Side-chain swaps in a minibinder against an Actinomycetes carrier domain-containing protein

The target is a carrier domain-containing protein from Actinomycetes.

Target sequence: MADVDMTDVDMADGVVLAEWCDVLDVDAPSADDDFFELGGNSLLAVTLIERIESRLGVEVPLEQFFVDGRLGTLLDSARSAGAR

Starting binder sequence: SNPARFKRLATLLKRIAKNLGDREKLATIVREVETAIEKFPEAYKRTLMDALAYLKQLIAAPEAERPQYLLKGADIIIATYYRSLADAARAANN

The two are predicted to dock like this:
Amino acid sequence: MADVDMTDVDMADGVVLAEWCDVLDVDAPSADDDFFELGGNSLLAVTLIERIESRLGVEVPLEQFFVDGRLGTLLDSARSAGAR
Amino acid sequence: SNPARFKRLATLLKRIAKNLGDREKLATIVREVETAIEKFPEAYKRTLMDALAYLKQLIAAPEAERPQYLLKGADIIIATYYRSLADAARAANN
Repeated sequence: MADVDMTDVDMADGVVLAEWCDVLDVDAPSADDDFFELGGNSLLAVTLIERIESRLGVEVPLEQFFVDGRLGTLLDSARSAGAR
Repeated sequence: SNPARFKRLATLLKRIAKNLGDREKLATIVREVETAIEKFPEAYKRTLMDALAYLKQLIAAPEAERPQYLLKGADIIIATYYRSLADAARAANN
């Protein structure tokens, strides 16, 4: 049985969404949105992931984000990292 | 392996981004980048040394300019990572 508190999952999602919107300057994120299609670049990606890691205290694989930059995938990564 | 080597570089890029205001920490992290690059196969090492050159310029730069050098170094590392994935896919196909 997973030990992850659903409140912890909600907080992880909130942090990811807040940083995504801040870094890209967008209002209405969708899980299918791709960071690089929305104008993201390498610096912004490193910045985004580092901020998420700092706020959540988890490791989020930056290299995987460059392969799949969708918000939904990032949400899944942050949730999985928190469960560890 | 190449995935593990790129994972290490990704970790170091994140540490640079976290410490853009701390020249001493940046110098230490960039030395770790150099050490990590030395472990790569020659096929990737020359290109990754170009990224290292930008990250070394980051240390010398005024703080306000450091993000642009990080962008340039990260771009090369990430492009090299994509190339390594393509190379691996071709090797598996052949």

Every structure and binding outcome described here is computed, and none has been measured.

(1) D75L, in binder helix 4, ranks far worse than the starting design, which serves as the reference. Asp75 hydrogen-bonds to the target's Ser42, whereas the mutant cannot be placed reliably on the target. Leucine has no polar side-chain group, so it probably leaves the serine hydroxyl without a partner.

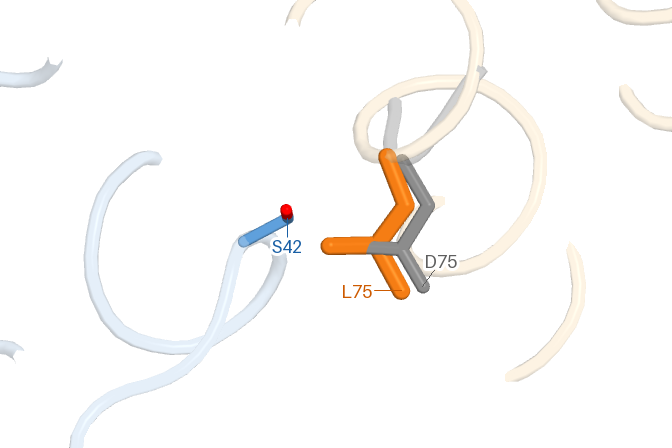
D75L overlaid on the reference pose beside Ser42, with the old side chain gray, the new one orange and the target blue. The close-ups each come from a single predicted structure, whose polar contacts are dashed; a bond that most other predictions lack is treated as absent in the text.

(2) With K18N in helix 1, the modelled interaction gets weaker. Lys18 lies against the target's Glu50, and the mutant's position is uncertain. A short, neutral asparagine plausibly lacks the reach and charge that suit this acidic neighbour.

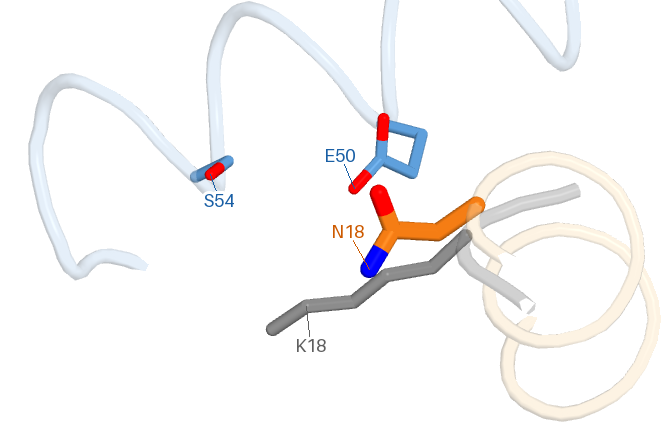
K18N with target residues Glu50 and Ser54.

(3) A17F, also in helix 1, is predicted to bind worse. Ala17 only grazes the target's Val46, and phenylalanine yields no dependable complex. The rigid ring may be too large for the space available.

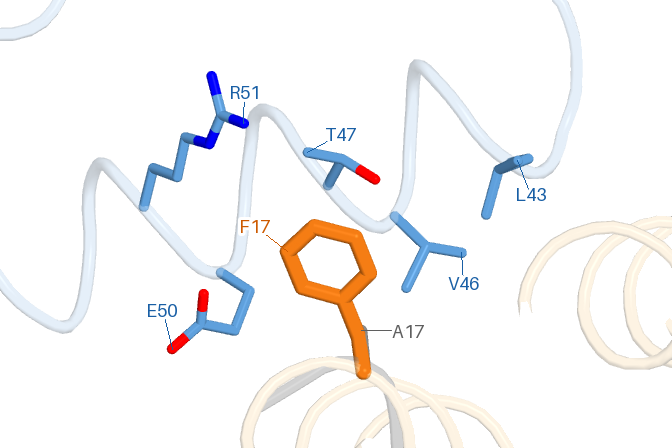
A17F on the reference pose, with target Leu43, Val46, Thr47, Glu50 and Arg51.

(4) Predicted binding is far weaker for K14Y. From helix 1, Lys14 rests on the target's Ile49, Glu53 and Leu62, forms a salt bridge with Glu53 and hydrogen-bonds to the Val60 backbone. The mutant has no settled pose, perhaps because tyrosine cannot imitate a flexible chain with a charged tip.

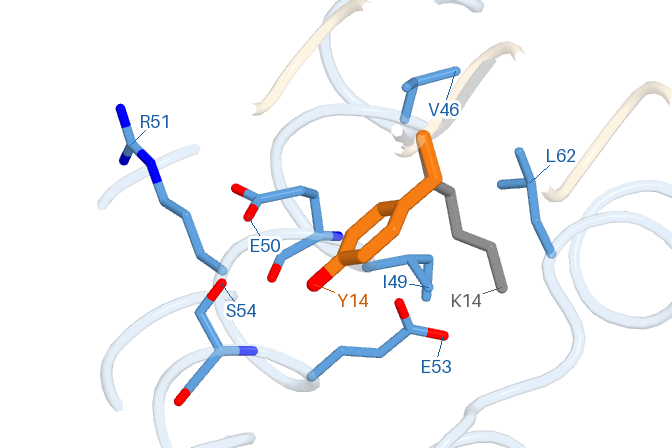
K14Y on the reference pose, among target Val46, Ile49, Glu50, Arg51, Glu53, Ser54 and Leu62.

(5) The mutant combining L13Y, K14R and Y82I ranks far worse. In the reference, Leu13 meets the target's Val46, Lys14 pairs with its Glu53, and Tyr82 in helix 4 leans on its Phe66 while hydrogen-bonding to that residue's backbone. Although arginine keeps the charge, no trustworthy arrangement emerges, and the swaps cannot be judged separately.

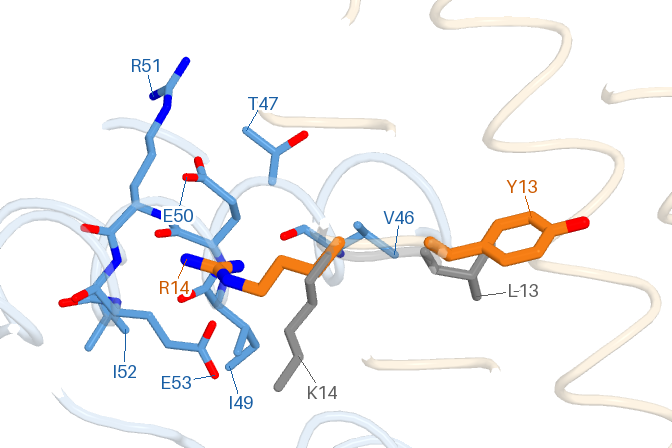
K14R and L13Y on the reference pose, with target Val46, Thr47 and Ile49 through Glu53.

(6) Together, A10G, K18I and Y82A make the modelled interaction much weaker. The original residues contact the target's Leu62, Glu50 and Phe66, respectively, and the new contacts cannot be assigned with confidence. Glycine may loosen helix 1, while the other swaps remove a charge and a ring; any could contribute.

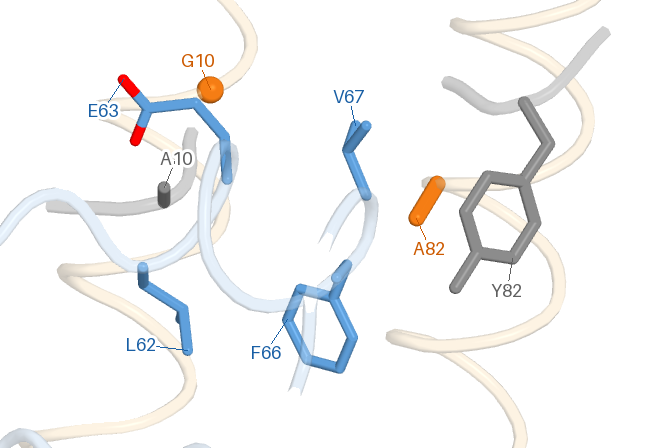
Y82A and A10G on the reference pose, near target Leu62, Glu63, Phe66 and Val67.

(7) A mutant carrying K18E, D75Y and Y81I is predicted to bind far worse, and its placement is unreliable. Glu18 may repel the target's Glu50, and bulky Tyr75 may forfeit the hydrogen bond to its Ser42. Helix 4 also loses the Tyr81 ring that covers target Glu63 and Val67.

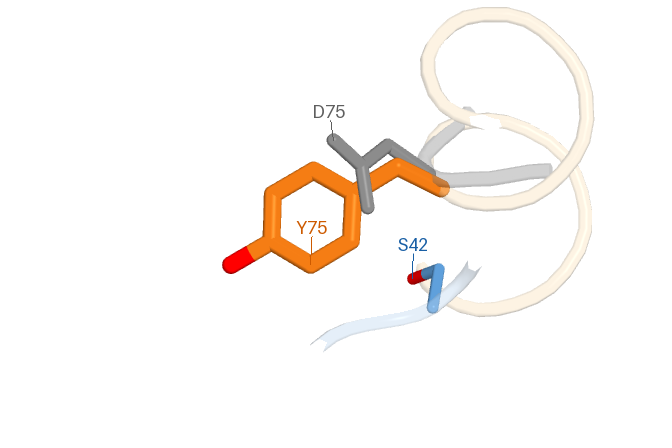
D75Y on the reference pose, next to target Ser42.

(8) A10R alone ranks far worse. The small Ala10 sits against the target's Leu62, but arginine gives no convincing pose. A long, charged side chain is probably hard to accommodate at this nonpolar spot.

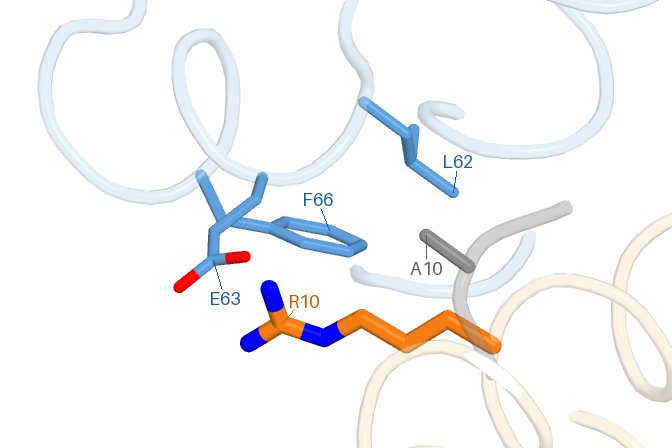
A10R with target Leu62, Glu63 and Phe66.

(9) For L13F, K18N and L71Y, predicted binding is much weaker. Rings replace the leucines that touch target Val46 (Leu13) and target Asn41, Ser42 and Leu43 (Leu71, in helix 4), and the complex becomes poorly defined. Since K18N is unfavorable by itself, the rings cannot be given all the blame.

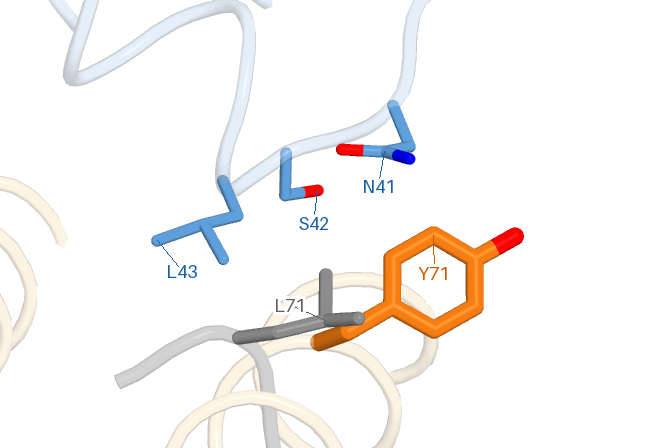
L71Y with target Asn41, Ser42 and Leu43.

(10) I78V, in helix 4, ranks far better and becomes the reference. Ile78 contacts the target's Ser42 and Phe66, while Val78 keeps only Phe66. Elsewhere, the binder's Lys7 gains a salt bridge with target Glu63. Valine is also branched and nonpolar but one carbon smaller, so it may relieve crowding near Ser42 and let the helices seat more comfortably.

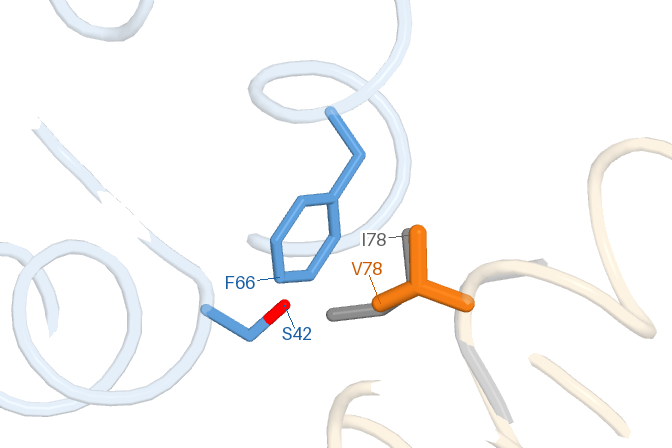
I78V with target Ser42 and Phe66.

(11) The modelled interaction gets far weaker with K18R, V78L and Y81E. The reference contacts with target Glu50, Phe66, Glu63 and Val67 give way to an uncertain pose. Leucine may restore crowding at position 78, and Glu81 would face the target's like-charged Glu63, although neither effect is isolated.

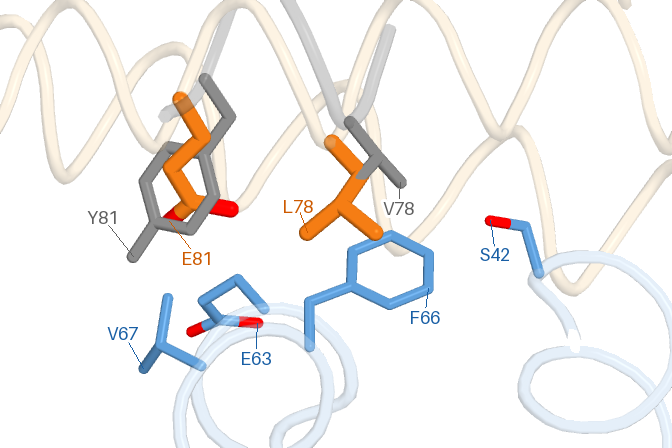
V78L and Y81E with target Ser42, Glu63, Phe66 and Val67.

(12) A17V is predicted to bind better, and it joins I78V in the reference. Where alanine scarcely reaches the target's Val46, valine fits against both Val46 and Thr47. Given the result with phenylalanine, this suggests a small gap that a compact, branched side chain can fill.

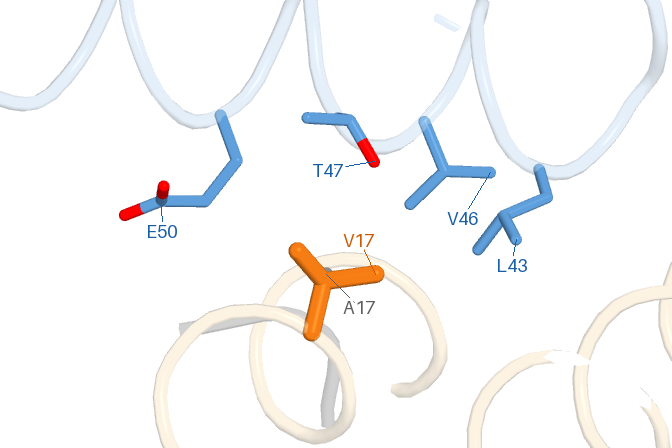
A17V with target Leu43, Val46, Thr47 and Glu50.

(13) Combining L71K, D75S and Y81W gives a mutant that ranks far worse, with no reliable binding geometry. Lysine brings a charge to where Leu71 meets target Leu43, serine may fall short of target Ser42, and tryptophan enlarges the ring over target Glu63 and Val67. Their individual costs are unknown.

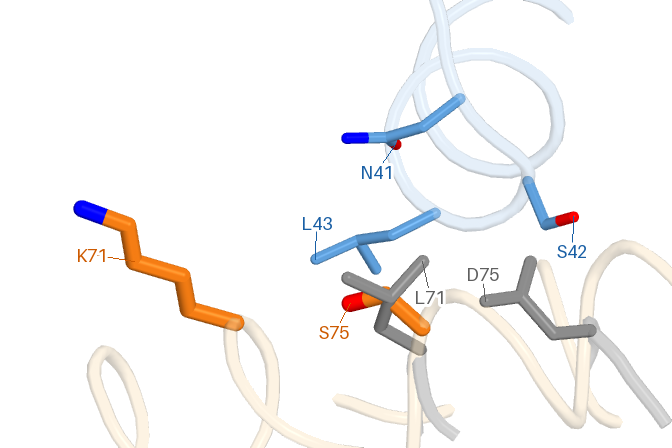
L71K and D75S on the reference pose, with target Asn41, Ser42 and Leu43.

(14) I59V leaves predicted binding essentially unchanged, and the reference stands. Neither side chain at this helix 3 position makes lasting contact with the target, consistent with a conservative swap outside the interface.

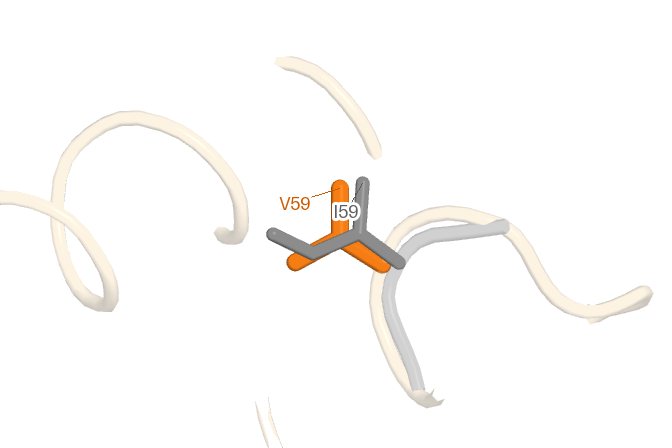
I59V, with no target residue near enough to be drawn.

(15) The mutant with R5S, A74T and Y82L ranks about the same and is not kept. Position 5 has no steady target contact in either form. In helix 4, Thr74 presses on target Ser42, which Ala74 merely brushes. Leu82 loses tyrosine's backbone hydrogen bond and only skims target Phe66 and Val67, while the binder's Lys7 loses its bridge to Glu63. These changes may cancel, or each may matter little.

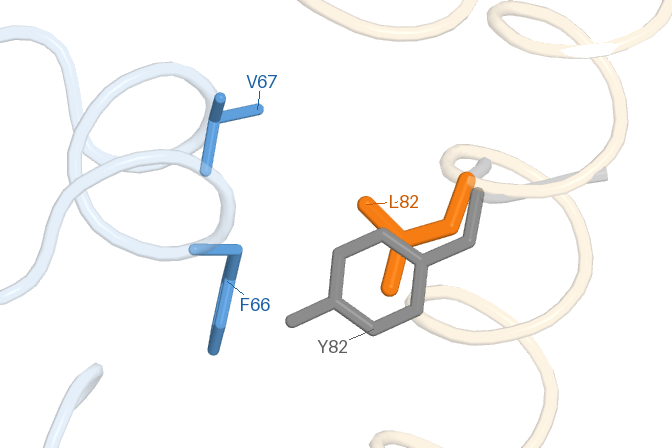
Y82L with target Phe66 and Val67.

(16) Predicted binding becomes far weaker with L71Y, D75N and Y81F. Tyr71 keeps target Asn41 and Leu43 but loses Ser42, Asn75 still hydrogen-bonds to that serine, and Phe81 adds target Phe66 to the existing contacts. The binder's Val17 shifts from Thr47 to Glu50 on the target. These modest changes do not explain so large a drop.

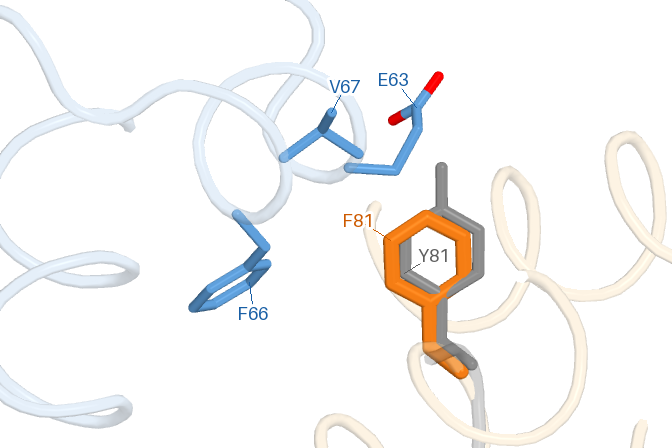
Y81F with target Glu63, Phe66 and Val67.

(17) With L58M, I59V and A74I, the modelled interaction gets stronger, and all three enter the reference. Ile74 replaces alanine's glancing contact with packing across target Ser42, Leu43 and Val46, although the binder's Lys7 lets go of target Glu63, and its Leu13 of Val46. Positions 58 and 59 in helix 3 make no steady target contact, and I59V alone is neutral. Added nonpolar coverage by Ile74 is therefore a plausible explanation, but no mutant isolates it.

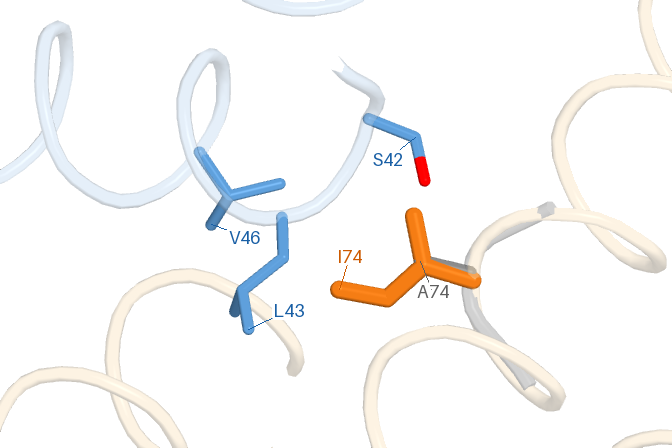
A74I with target Ser42, Leu43 and Val46.

(18) A10L is predicted to bind about as well as the reference, which is retained. Leucine extends alanine's contact with target Leu62 to Glu63 and Phe66. The binder also gains a Lys7 salt bridge to Glu63, Lys14 packing against Leu62 and a Tyr81 hydrogen bond to the Glu63 backbone, without evident benefit. This tolerance suggests that arginine's difficulty here is its charge or length, more than bulk as such.

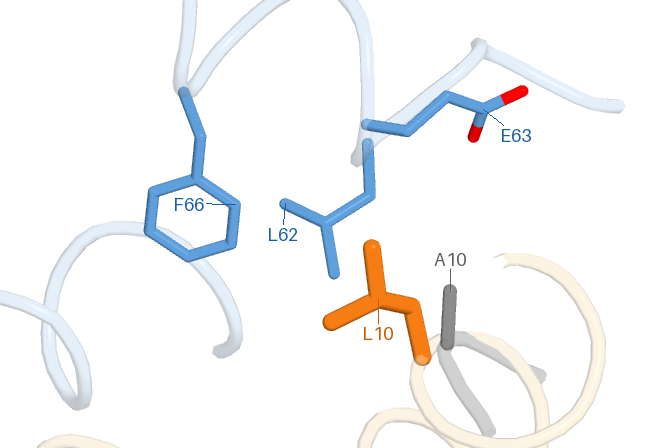
A10L with target Leu62, Glu63 and Phe66.

(19) Y82L on its own ranks about level with the reference and is not carried forward. Leucine again gives up the packing and backbone hydrogen bond at target Phe66, touching that residue and Val67 only lightly. The tyrosine's contacts thus appear dispensable in this background.

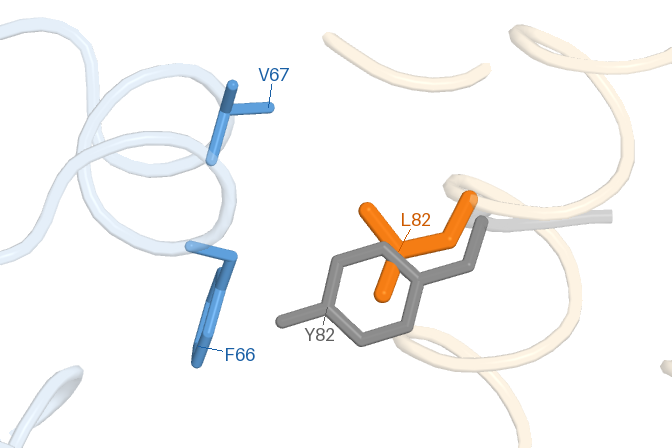
Y82L beside target Phe66 and Val67.

The best design overall is mutant 17, which carries A17V, L58M, I59V, A74I and I78V. It ranks far better than the start, and its interface is predicted with confidence.

Final binder sequence: SNPARFKRLATLLKRIVKNLGDREKLATIVREVETAIEKFPEAYKRTLMDALAYLKQMVAAPEAERPQYLLKGIDIIVATYYRSLADAARAANN

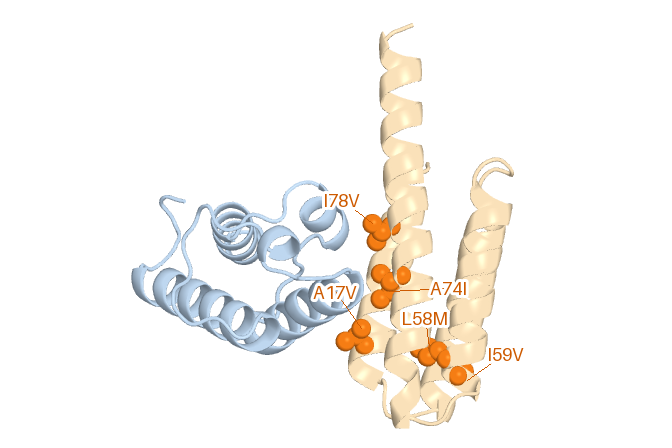
The final complex, with the target pale blue, the binder pale orange and side chains that differ from the start as orange spheres.

The predictions favor a binder that meets this target with helices 1 and 4, pairing positive charge with closely sized nonpolar side chains. On helix 1, Lys7 and Lys14 form salt bridges with target Glu59 and Glu53, and Lys18 lies along Glu50; the neutral replacements tried singly at 14 and 18 both rank worse. Position 17 prefers valine against target Val46 and Thr47, while position 10 accepts alanine or leucine beside target Leu62.

On helix 4, the favored design covers target Leu43 with Leu70, Leu71 and Ile74, hydrogen-bonds to target Ser42 through Asp75, and sets the compact Val78 against target Phe66. Tyr81 rests on target Glu63. It and Leu71 are prudent to keep, though they are only ever changed alongside other residues, whereas position 82 tolerates leucine. The predictions argue against an aromatic ring at 14 or 17, arginine at 10, leucine at 75 and side chains larger than valine at 78.